User: The target is the N-terminal-domain-containing, lysozyme inhibitor LprI-like protein of Enterobacterales, possibly just one domain of it.

Target sequence: MKLFLFSIVFASFISSAANDNYSQIDELCRKNNPDINNSVVMGCADSASDDAKKSINESYKQIIRLIKSRYENDPDTANNELTRFELAQKSWLAYRENWCDSQGFLIGSPMYSICRMDENIARADALSDYFEHLTQ

Starting nanobody: EVQLVESGGGLVQPGGSLTLSCAASGFTSPLNIDAWYRQAPGKKRELVAAIFQTGNTIYMDSVKGRFTISRDNAKNSVYLQMNSLRAEDTAVYYCARLDLGARSSYSWGQGTLVTVSS

Backbone model:
């Protein structure tokens, strides 16, 4: 009897609520547009993706400024670290484009937008967390 | 956890105007979407308007041209300007926030009543 109550609390709420950006965007966009098709879902995912791209650009600029400030008296180090960080971002962009085009082609047309939305949100989180770590 | 507090509801005559406000506090993702929902007695809750961080907006058809959603990021607040109010706009209005990303969540306010009657 008492063991039954203990297991119910932990099992049901952690796995289903936390991590499905597409499901939450789809719920918002389908409720607003009762004649929903794939092109409307893609437009909604593109809006969320645009929010994430703005965040990426802001965090990228913050990290660039931090590198320039931290090494203002060591221009060789500053240039090396700026080059490395720029290449990391450029490589991520190339990854996103090829990965999401592959998913869009193999799975179907909403995945061109959904994949980019997911990759952009994840990158925005990663860069924001990285900047926060660097300022500690 | 985000806490959302609505205000500005009340009684108004048809053709009148109201401004609803929603103040957000607590931790929130920079990737949030703010929305207003409404629920009339005996009806399902329905989205009224939503606003994205870039300023892109969505409106239900029956409120387009009459209602305007806006956001003030400095005050962490979202607004719904309601003009040309009609009896069918009578409902409890709820502020909602969708936080995207690793800490994805959907938060709701307690609601504010708008009554449109002659």
């Amino acid at each position: 009897m008492k063991l039954f109550l203990f297991s119910i609390v932990f099992a049901s709420f952690i796995s289903s609520a936390a991590n499905d950006n597409y499901s939450q965007i789809d719920e918002l966009c389908r409720k607003n547009n009762p004649d929903i098709n794939n092109s409307v879902v893609m437009g909604c995912a593109d809006s969320a993706s645009d929010d994430a791209k703005k965040s990426i650009n802001e965090s990228y600029k913050q990290i660039i400024r931090l590198i320039k400030s931290r090494y203002e008296n060591d221009p060789d180090t500053a240039n090396n670290e700026l080059t490395r960080f720029e290449l990391a971002q450029k490589s991520w962009l190339a990854y996103r484009e090829n990965w999401c085009d592959s998913q869009g082609f193999l799975i179907g047309s909403p995945m061109y937008s959904i994949c980019r939305m997911d990759e952009n949100i994840a990158r925005a989180d990663a860069l924001s967390d990285y900047f926060e770590h660097l300022t500690q | 956890e985000v806490q959302l507090v609505e205000s500005g509801g009340g009684l108004v005559q048809p053709g009148g105007s109201l401004t609803l406000s929603c103040a957000a506090s607590g931790f929130t993702s920079p990737l949030n979407i703010d929305a207003w929902y409404r629920q009339a007695p005996g009806k399902k809750r329905e989205l009224v308007a939503a606003i994205f961080q870039t300023g892109n907006t969505i409106y239900m058809d029956s409120v387009k041209g009459r209602f305007t959603i806006s956001r003030d990021n400095a005050k962490n607040s979202v607004y719904l300007q309601m003009n040309s109010l009609r009896a069918e706009d009578t409902a409890v209005y709820y502020c909602a926030r969708l936080d995207l990303g690793a800490r994805s969540s959907y938060s709701w306010g307690q609601g504010t009543l708008v009554t449109v009657s002659s």

Where is the site?

Advisor: It is a mostly helical target surface, mixing hydrophobic Ile25, Leu28, Ala48 and Ile121 with polar Asn21, Gln24, Ser47 and Asp51. Numbering is sequential along each chain, not by an antibody scheme. All structures and changes in binding here are predictions, not measurements.

User: What does the binder substitution Tyr106→Leu do in the first round?

Advisor: It is predicted to stabilize the complex and is carried forward. In CDR3, tyrosine only grazes target Leu28, while leucine lightly reaches Gln24, Glu27 and Leu28. The benefit may be indirect: among other shifts, binder Leu47 moves from target Leu28 to Cys29, and binder Leu98 gains target Ile25.

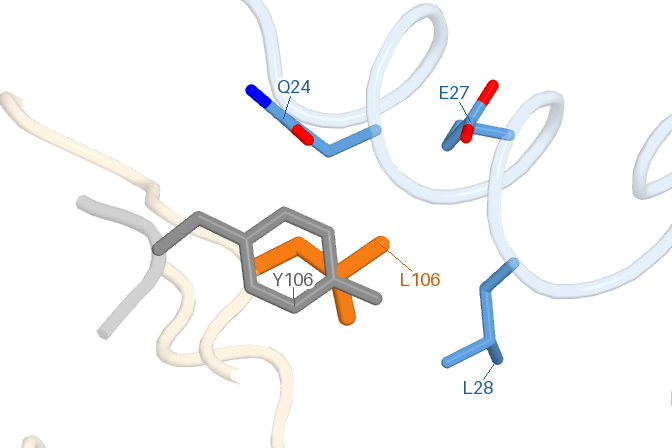
Tyr106→Leu beside Gln24, Glu27 and Leu28, with the old side chain gray, the new one orange and target residues blue. In every panel, a dashed line is a polar contact in that particular model; a bond that most other predictions lack is treated as absent in the text.

User: What about Phe52→Ile in CDR2?

Advisor: Against the best design so far, it is predicted to be strongly deleterious. Phenylalanine lies against target Cys44, Ser47 and Ala48, and the variant cannot be placed reliably. A broad, flat ring probably covers this patch better than a branched chain.

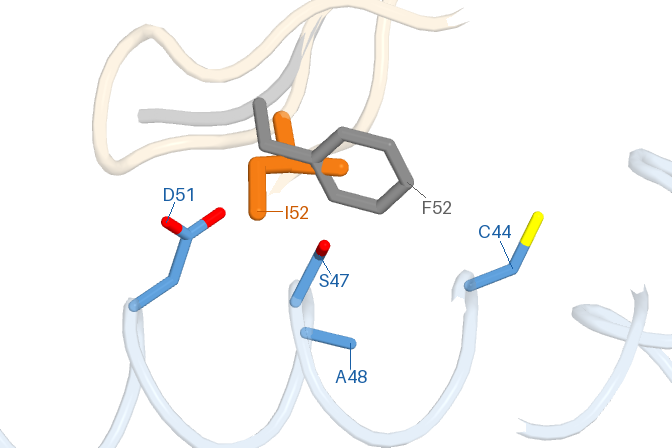
Phe52→Ile, overlaid on the earlier pose, near target Cys44, Ser47 and Ala48.

User: And Leu31→Tyr in CDR1?

Advisor: This is predicted to destabilize the complex greatly. Leucine nestles among target Asp51, Ala52 and Ile121, whereas tyrosine yields no dependable arrangement. Its ring may be too bulky for the space.

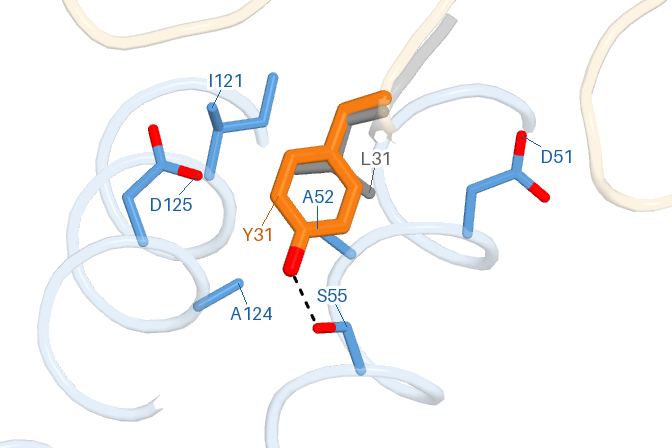
Leu31→Tyr among target Asp51, Ala52 and Ile121.

User: How does Leu100→Ile fare in CDR3?

Advisor: It is predicted to be highly deleterious. Leucine contacts target Asn21, Ile25 and Ile121, and with isoleucine the binder's position becomes uncertain. The two are isomers, which suggests that where the side chain branches matters.

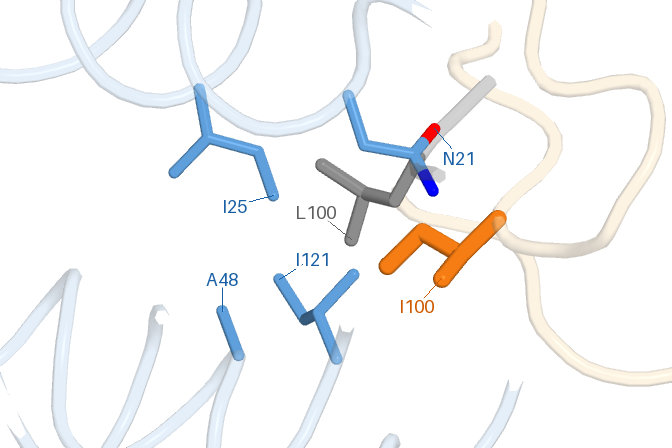
Leu100→Ile beside target Asn21, Ile25 and Ile121.

User: What if Leu31→Val and Ser104→Tyr come together?

Advisor: The pair is predicted to destabilize the complex severely. Beforehand, binder Leu31 meets target Asp51, Ala52 and Ile121, and CDR3's Ser104 hydrogen-bonds to the backbone of target Asn19. Afterwards no trustworthy pose emerges, and neither substitution can be blamed alone.

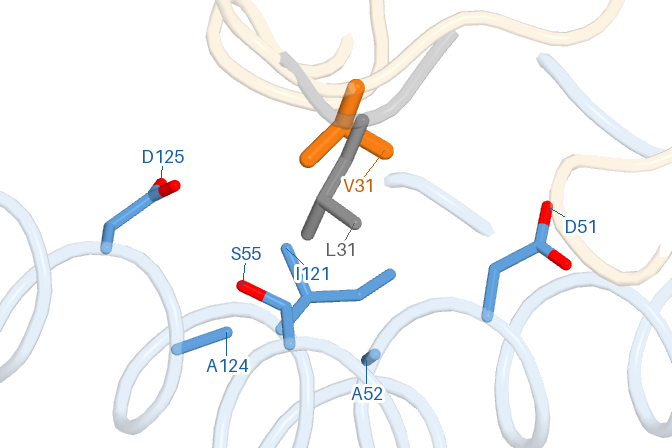
Leu31→Val, overlaid on the earlier pose, near target Asp51, Ala52 and Ile121.

User: What happens with Gln53→His in CDR2?

Advisor: A strongly deleterious effect is predicted. Glutamine rests against target Asp51, with a backbone hydrogen bond to it, while the histidine variant has no clear placement. A rigid ring may fit less easily than a flexible amide side chain.

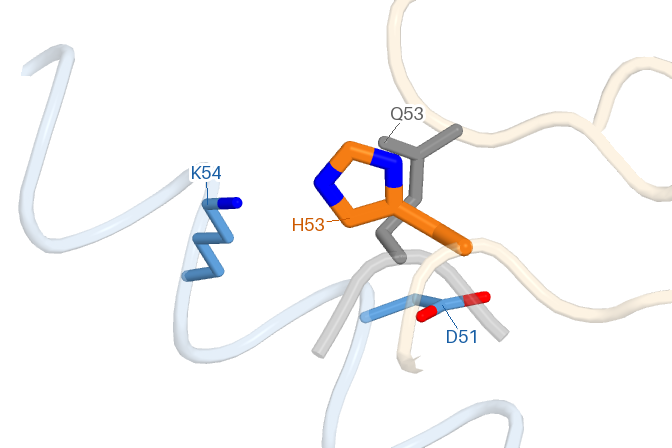
Gln53→His beside target Asp51 and Lys54.

User: And Ile33→Met in CDR1?

Advisor: It is predicted to destabilize the complex greatly. Isoleucine skims target Ile25, Leu28 and Ala48, and methionine presses more closely on the latter two. Binder Tyr37 gains a hydrogen bond to target Glu27's backbone, but binder Ser104 loses its bond to target Asn19. The longer chain may disturb the surrounding fit.

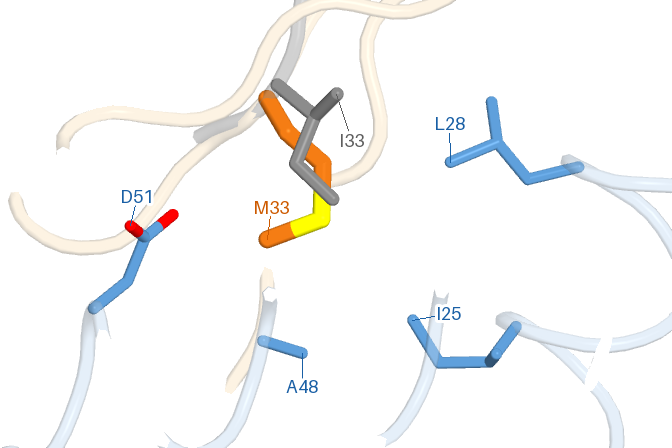
Ile33→Met near target Ile25, Leu28 and Ala48.

User: How about Ile33→Val?

Advisor: That is predicted to be neutral, so isoleucine stays. Valine settles against target Leu28 in place of isoleucine's faint contacts. A compact, beta-branched side chain seems sufficient here.

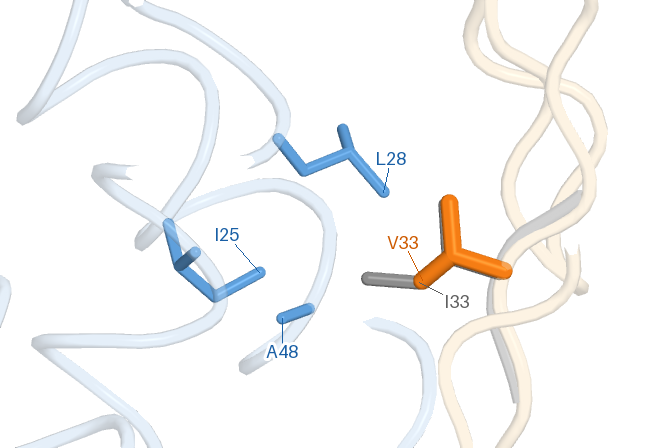
Ile33→Val near target Ile25, Leu28 and Ala48.

User: What does Leu100→His do?

Advisor: Histidine is predicted to be severely deleterious. Leucine's contacts with target Asn21, Ile25 and Ile121 give way to an unresolved pose. Taken with the isoleucine result, this suggests a need for both leucine's shape and its hydrophobicity.

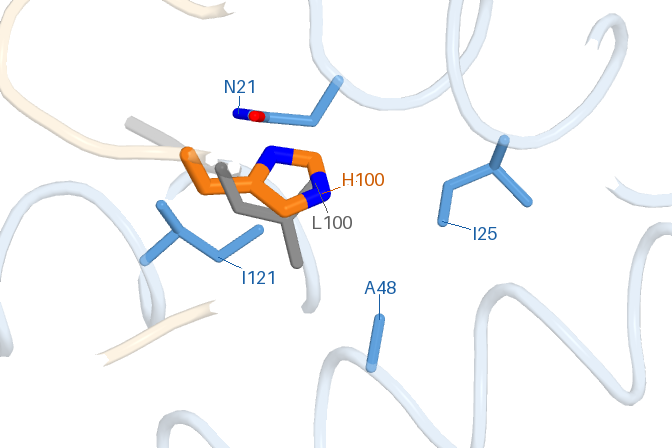
Leu100→His, overlaid on the earlier pose, near target Asn21, Ile25 and Ile121.

User: And Leu106→Val?

Advisor: This substitution is predicted to destabilize the complex. Of leucine's light contacts with target Gln24, Glu27 and Leu28, valine keeps only Gln24. Binder Tyr37 also loses its hydrogen bond to target Leu28's backbone, and binder Phe52 loses target Cys44, so leucine may help seat the wider interface.

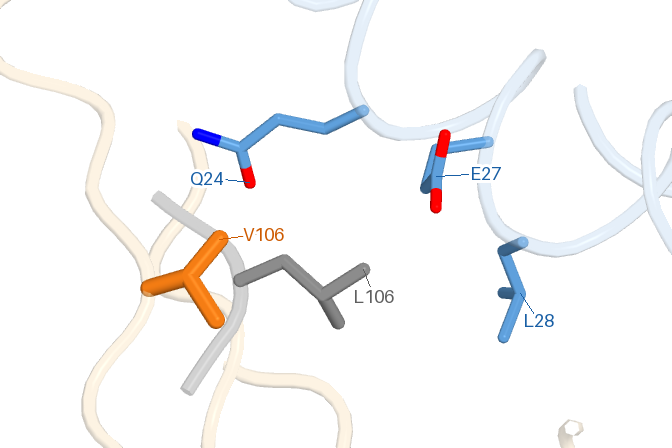
Leu106→Val beside target Gln24, Glu27 and Leu28.

User: What comes of Gln53→Leu?

Advisor: It is predicted to be deleterious. Leucine retains the backbone hydrogen bond and contact with target Asp51, and adds target Lys54. These contacts do not explain the decline.

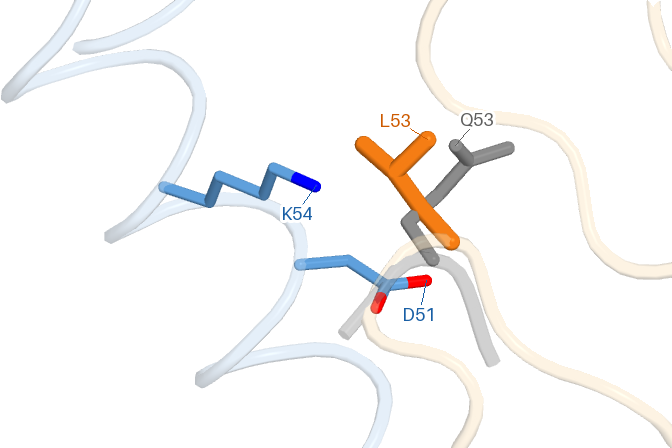
Gln53→Leu beside target Asp51 and Lys54.

User: What about a round combining Phe52→Tyr and Leu100→Ile?

Advisor: Together they are predicted to destabilize the complex greatly. The original residues cover the target patches around Ala48 and Ile25, respectively, and the variant has no reliable placement. Leu100→Ile is already damaging alone, so tyrosine's own effect remains unknown.

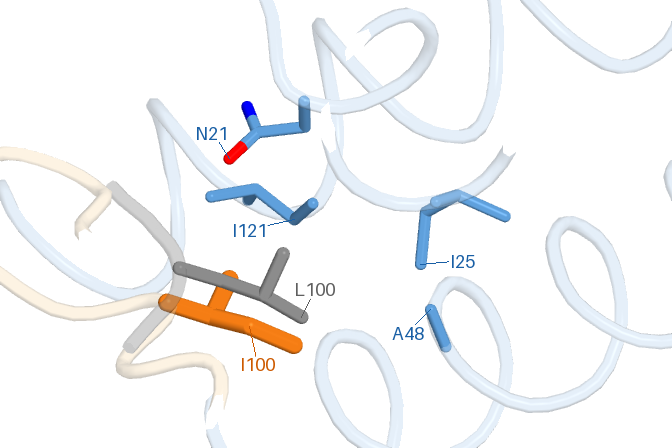
Leu100→Ile, overlaid on the earlier pose, with target Asn21, Ile25, Ala48 and Ile121.

User: And the binder's Asn32→Tyr, in CDR1?

Advisor: It is predicted to be beneficial and joins Leu106 in the best design so far. Both residues merely brush target Asp51, and binder Thr54 loses contact with target Asp50. The contacts leave the gain unexplained.

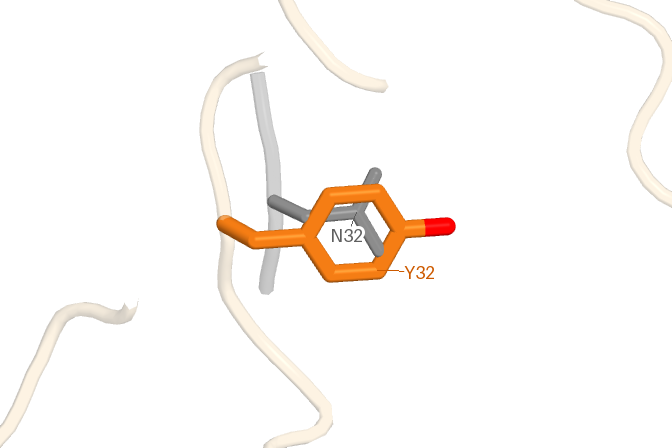
Asn32→Tyr on the binder, with no target residue near enough to draw.

User: How does Ser105→Lys fare in CDR3?

Advisor: Lysine is predicted to destabilize the complex. Serine has a glancing contact with target Gln24, while lysine finds no lasting partner. Its long, charged chain may have nothing to pair with here.

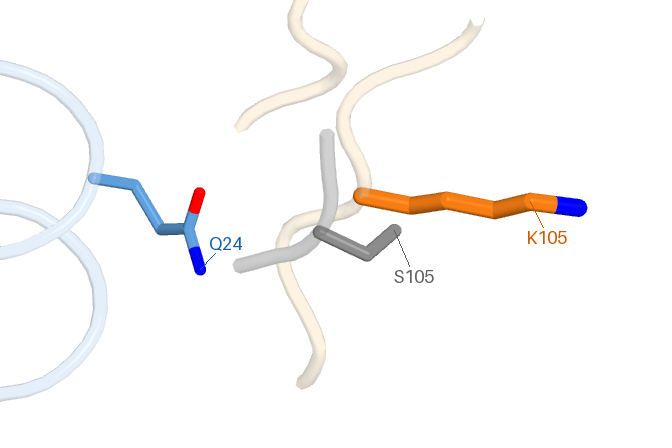
Ser105→Lys near target Gln24.

User: What about Thr54→His in CDR2?

Advisor: It is predicted to be strongly deleterious. Histidine keeps the contacts with target Asp51 and Lys54 and the backbone hydrogen bond to Asp51, but loses threonine's side-chain bond to that aspartate. The hydroxyl probably matters, although binder Tyr37 and Leu98 also lose contacts.

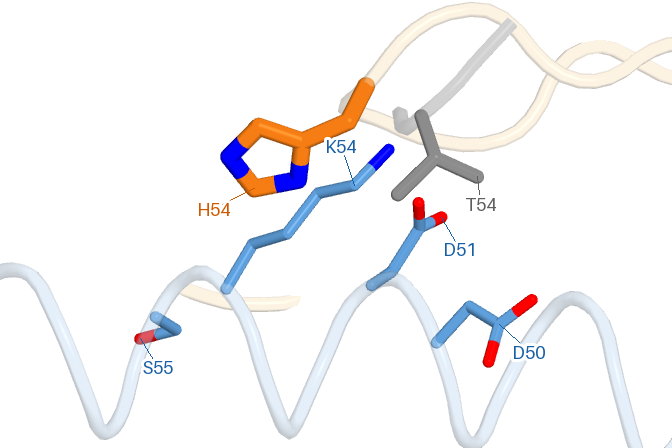
Thr54→His beside target Asp50, Asp51, Lys54 and Ser55.

User: And Pro30→Lys with Ser104→Pro?

Advisor: The pair is predicted to stabilize the complex, and both are kept. In CDR1, Pro30 only grazes target Asp125 and Ser128, whereas Lys30 forms a salt bridge with target Glu132. In CDR3, Ser104 by now rests against target Gln24, while Pro104 spreads across Asn19, Asp20, Asn21 and Gln24. Charge pairing, broader contact or a stiffer loop could each help, but neither substitution is tested alone.

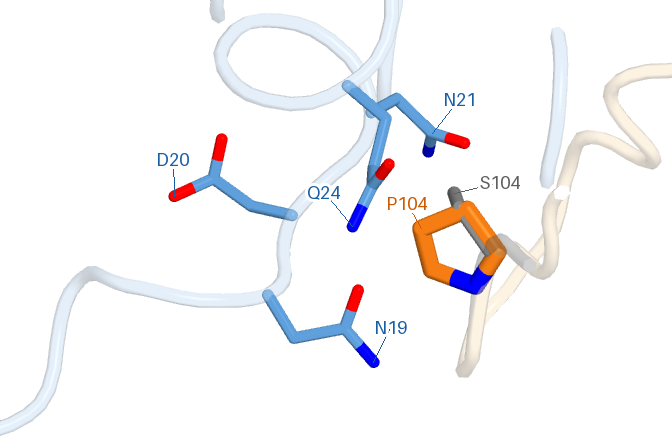
Ser104→Pro beside target Asn19, Asp20, Asn21 and Gln24.

User: What does Asn56→Ser do in CDR2?

Advisor: It is predicted to destabilize the complex severely. Asparagine hydrogen-bonds to target Ser47, while serine, perhaps too short, holds no steady contact. The binder shifts, its Tyr37 losing target Leu28 and Lys31, and its Leu47 losing target Cys29.

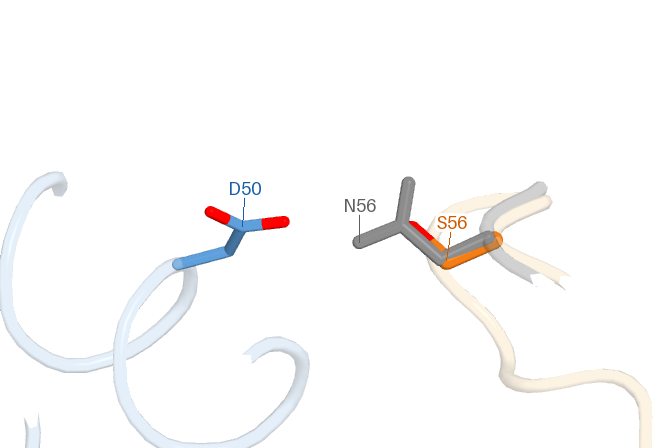
Asn56→Ser near target Asp50, with the old binder overlaid on the new pose.

User: Which design is best overall?

Advisor: The one carrying Pro30→Lys, Asn32→Tyr, Ser104→Pro and Tyr106→Leu. Together these are predicted to stabilize the complex greatly relative to the start, and the interface is modelled with confidence.

Final sequence: EVQLVESGGGLVQPGGSLTLSCAASGFTSKLYIDAWYRQAPGKKRELVAAIFQTGNTIYMDSVKGRFTISRDNAKNSVYLQMNSLRAEDTAVYYCARLDLGARPSLSWGQGTLVTVSS

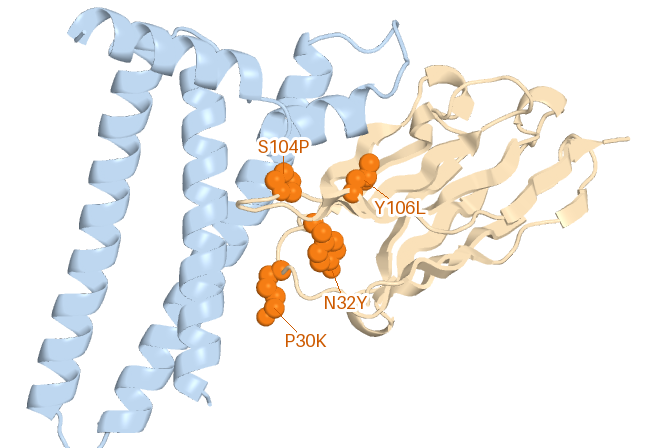
The whole final complex, with the target pale blue, the binder pale orange and side chains that differ from the start as orange spheres.

User: What does this target want from a binder?

Advisor: The predictions favor closely fitted hydrophobic side chains at the center: binder Leu31 and Leu100 around target Ile121, and binder Phe52 over target Cys44, Ser47 and Ala48. Beside them, they favor CDR2 hydrogen bonds, from Gln53 and Thr54 to target Asp51 and from Asn56 to target Ser47. Framework Tyr37 and Leu47 extend the interface over target Leu28 and Cys29.

At the binder's edges, they favor Leu106, Tyr32, and the combination of Pro104 with a positive Lys30 facing target Glu132. Position 33 accepts isoleucine or valine.

They argue against bulkier or longer replacements at binder positions 31, 33 and 54, shorter ones at 56 and 106, histidine or leucine at 53, lysine at 105, and trading the ring at 52 for isoleucine. At position 100, avoid both polar histidine and the seemingly conservative isoleucine.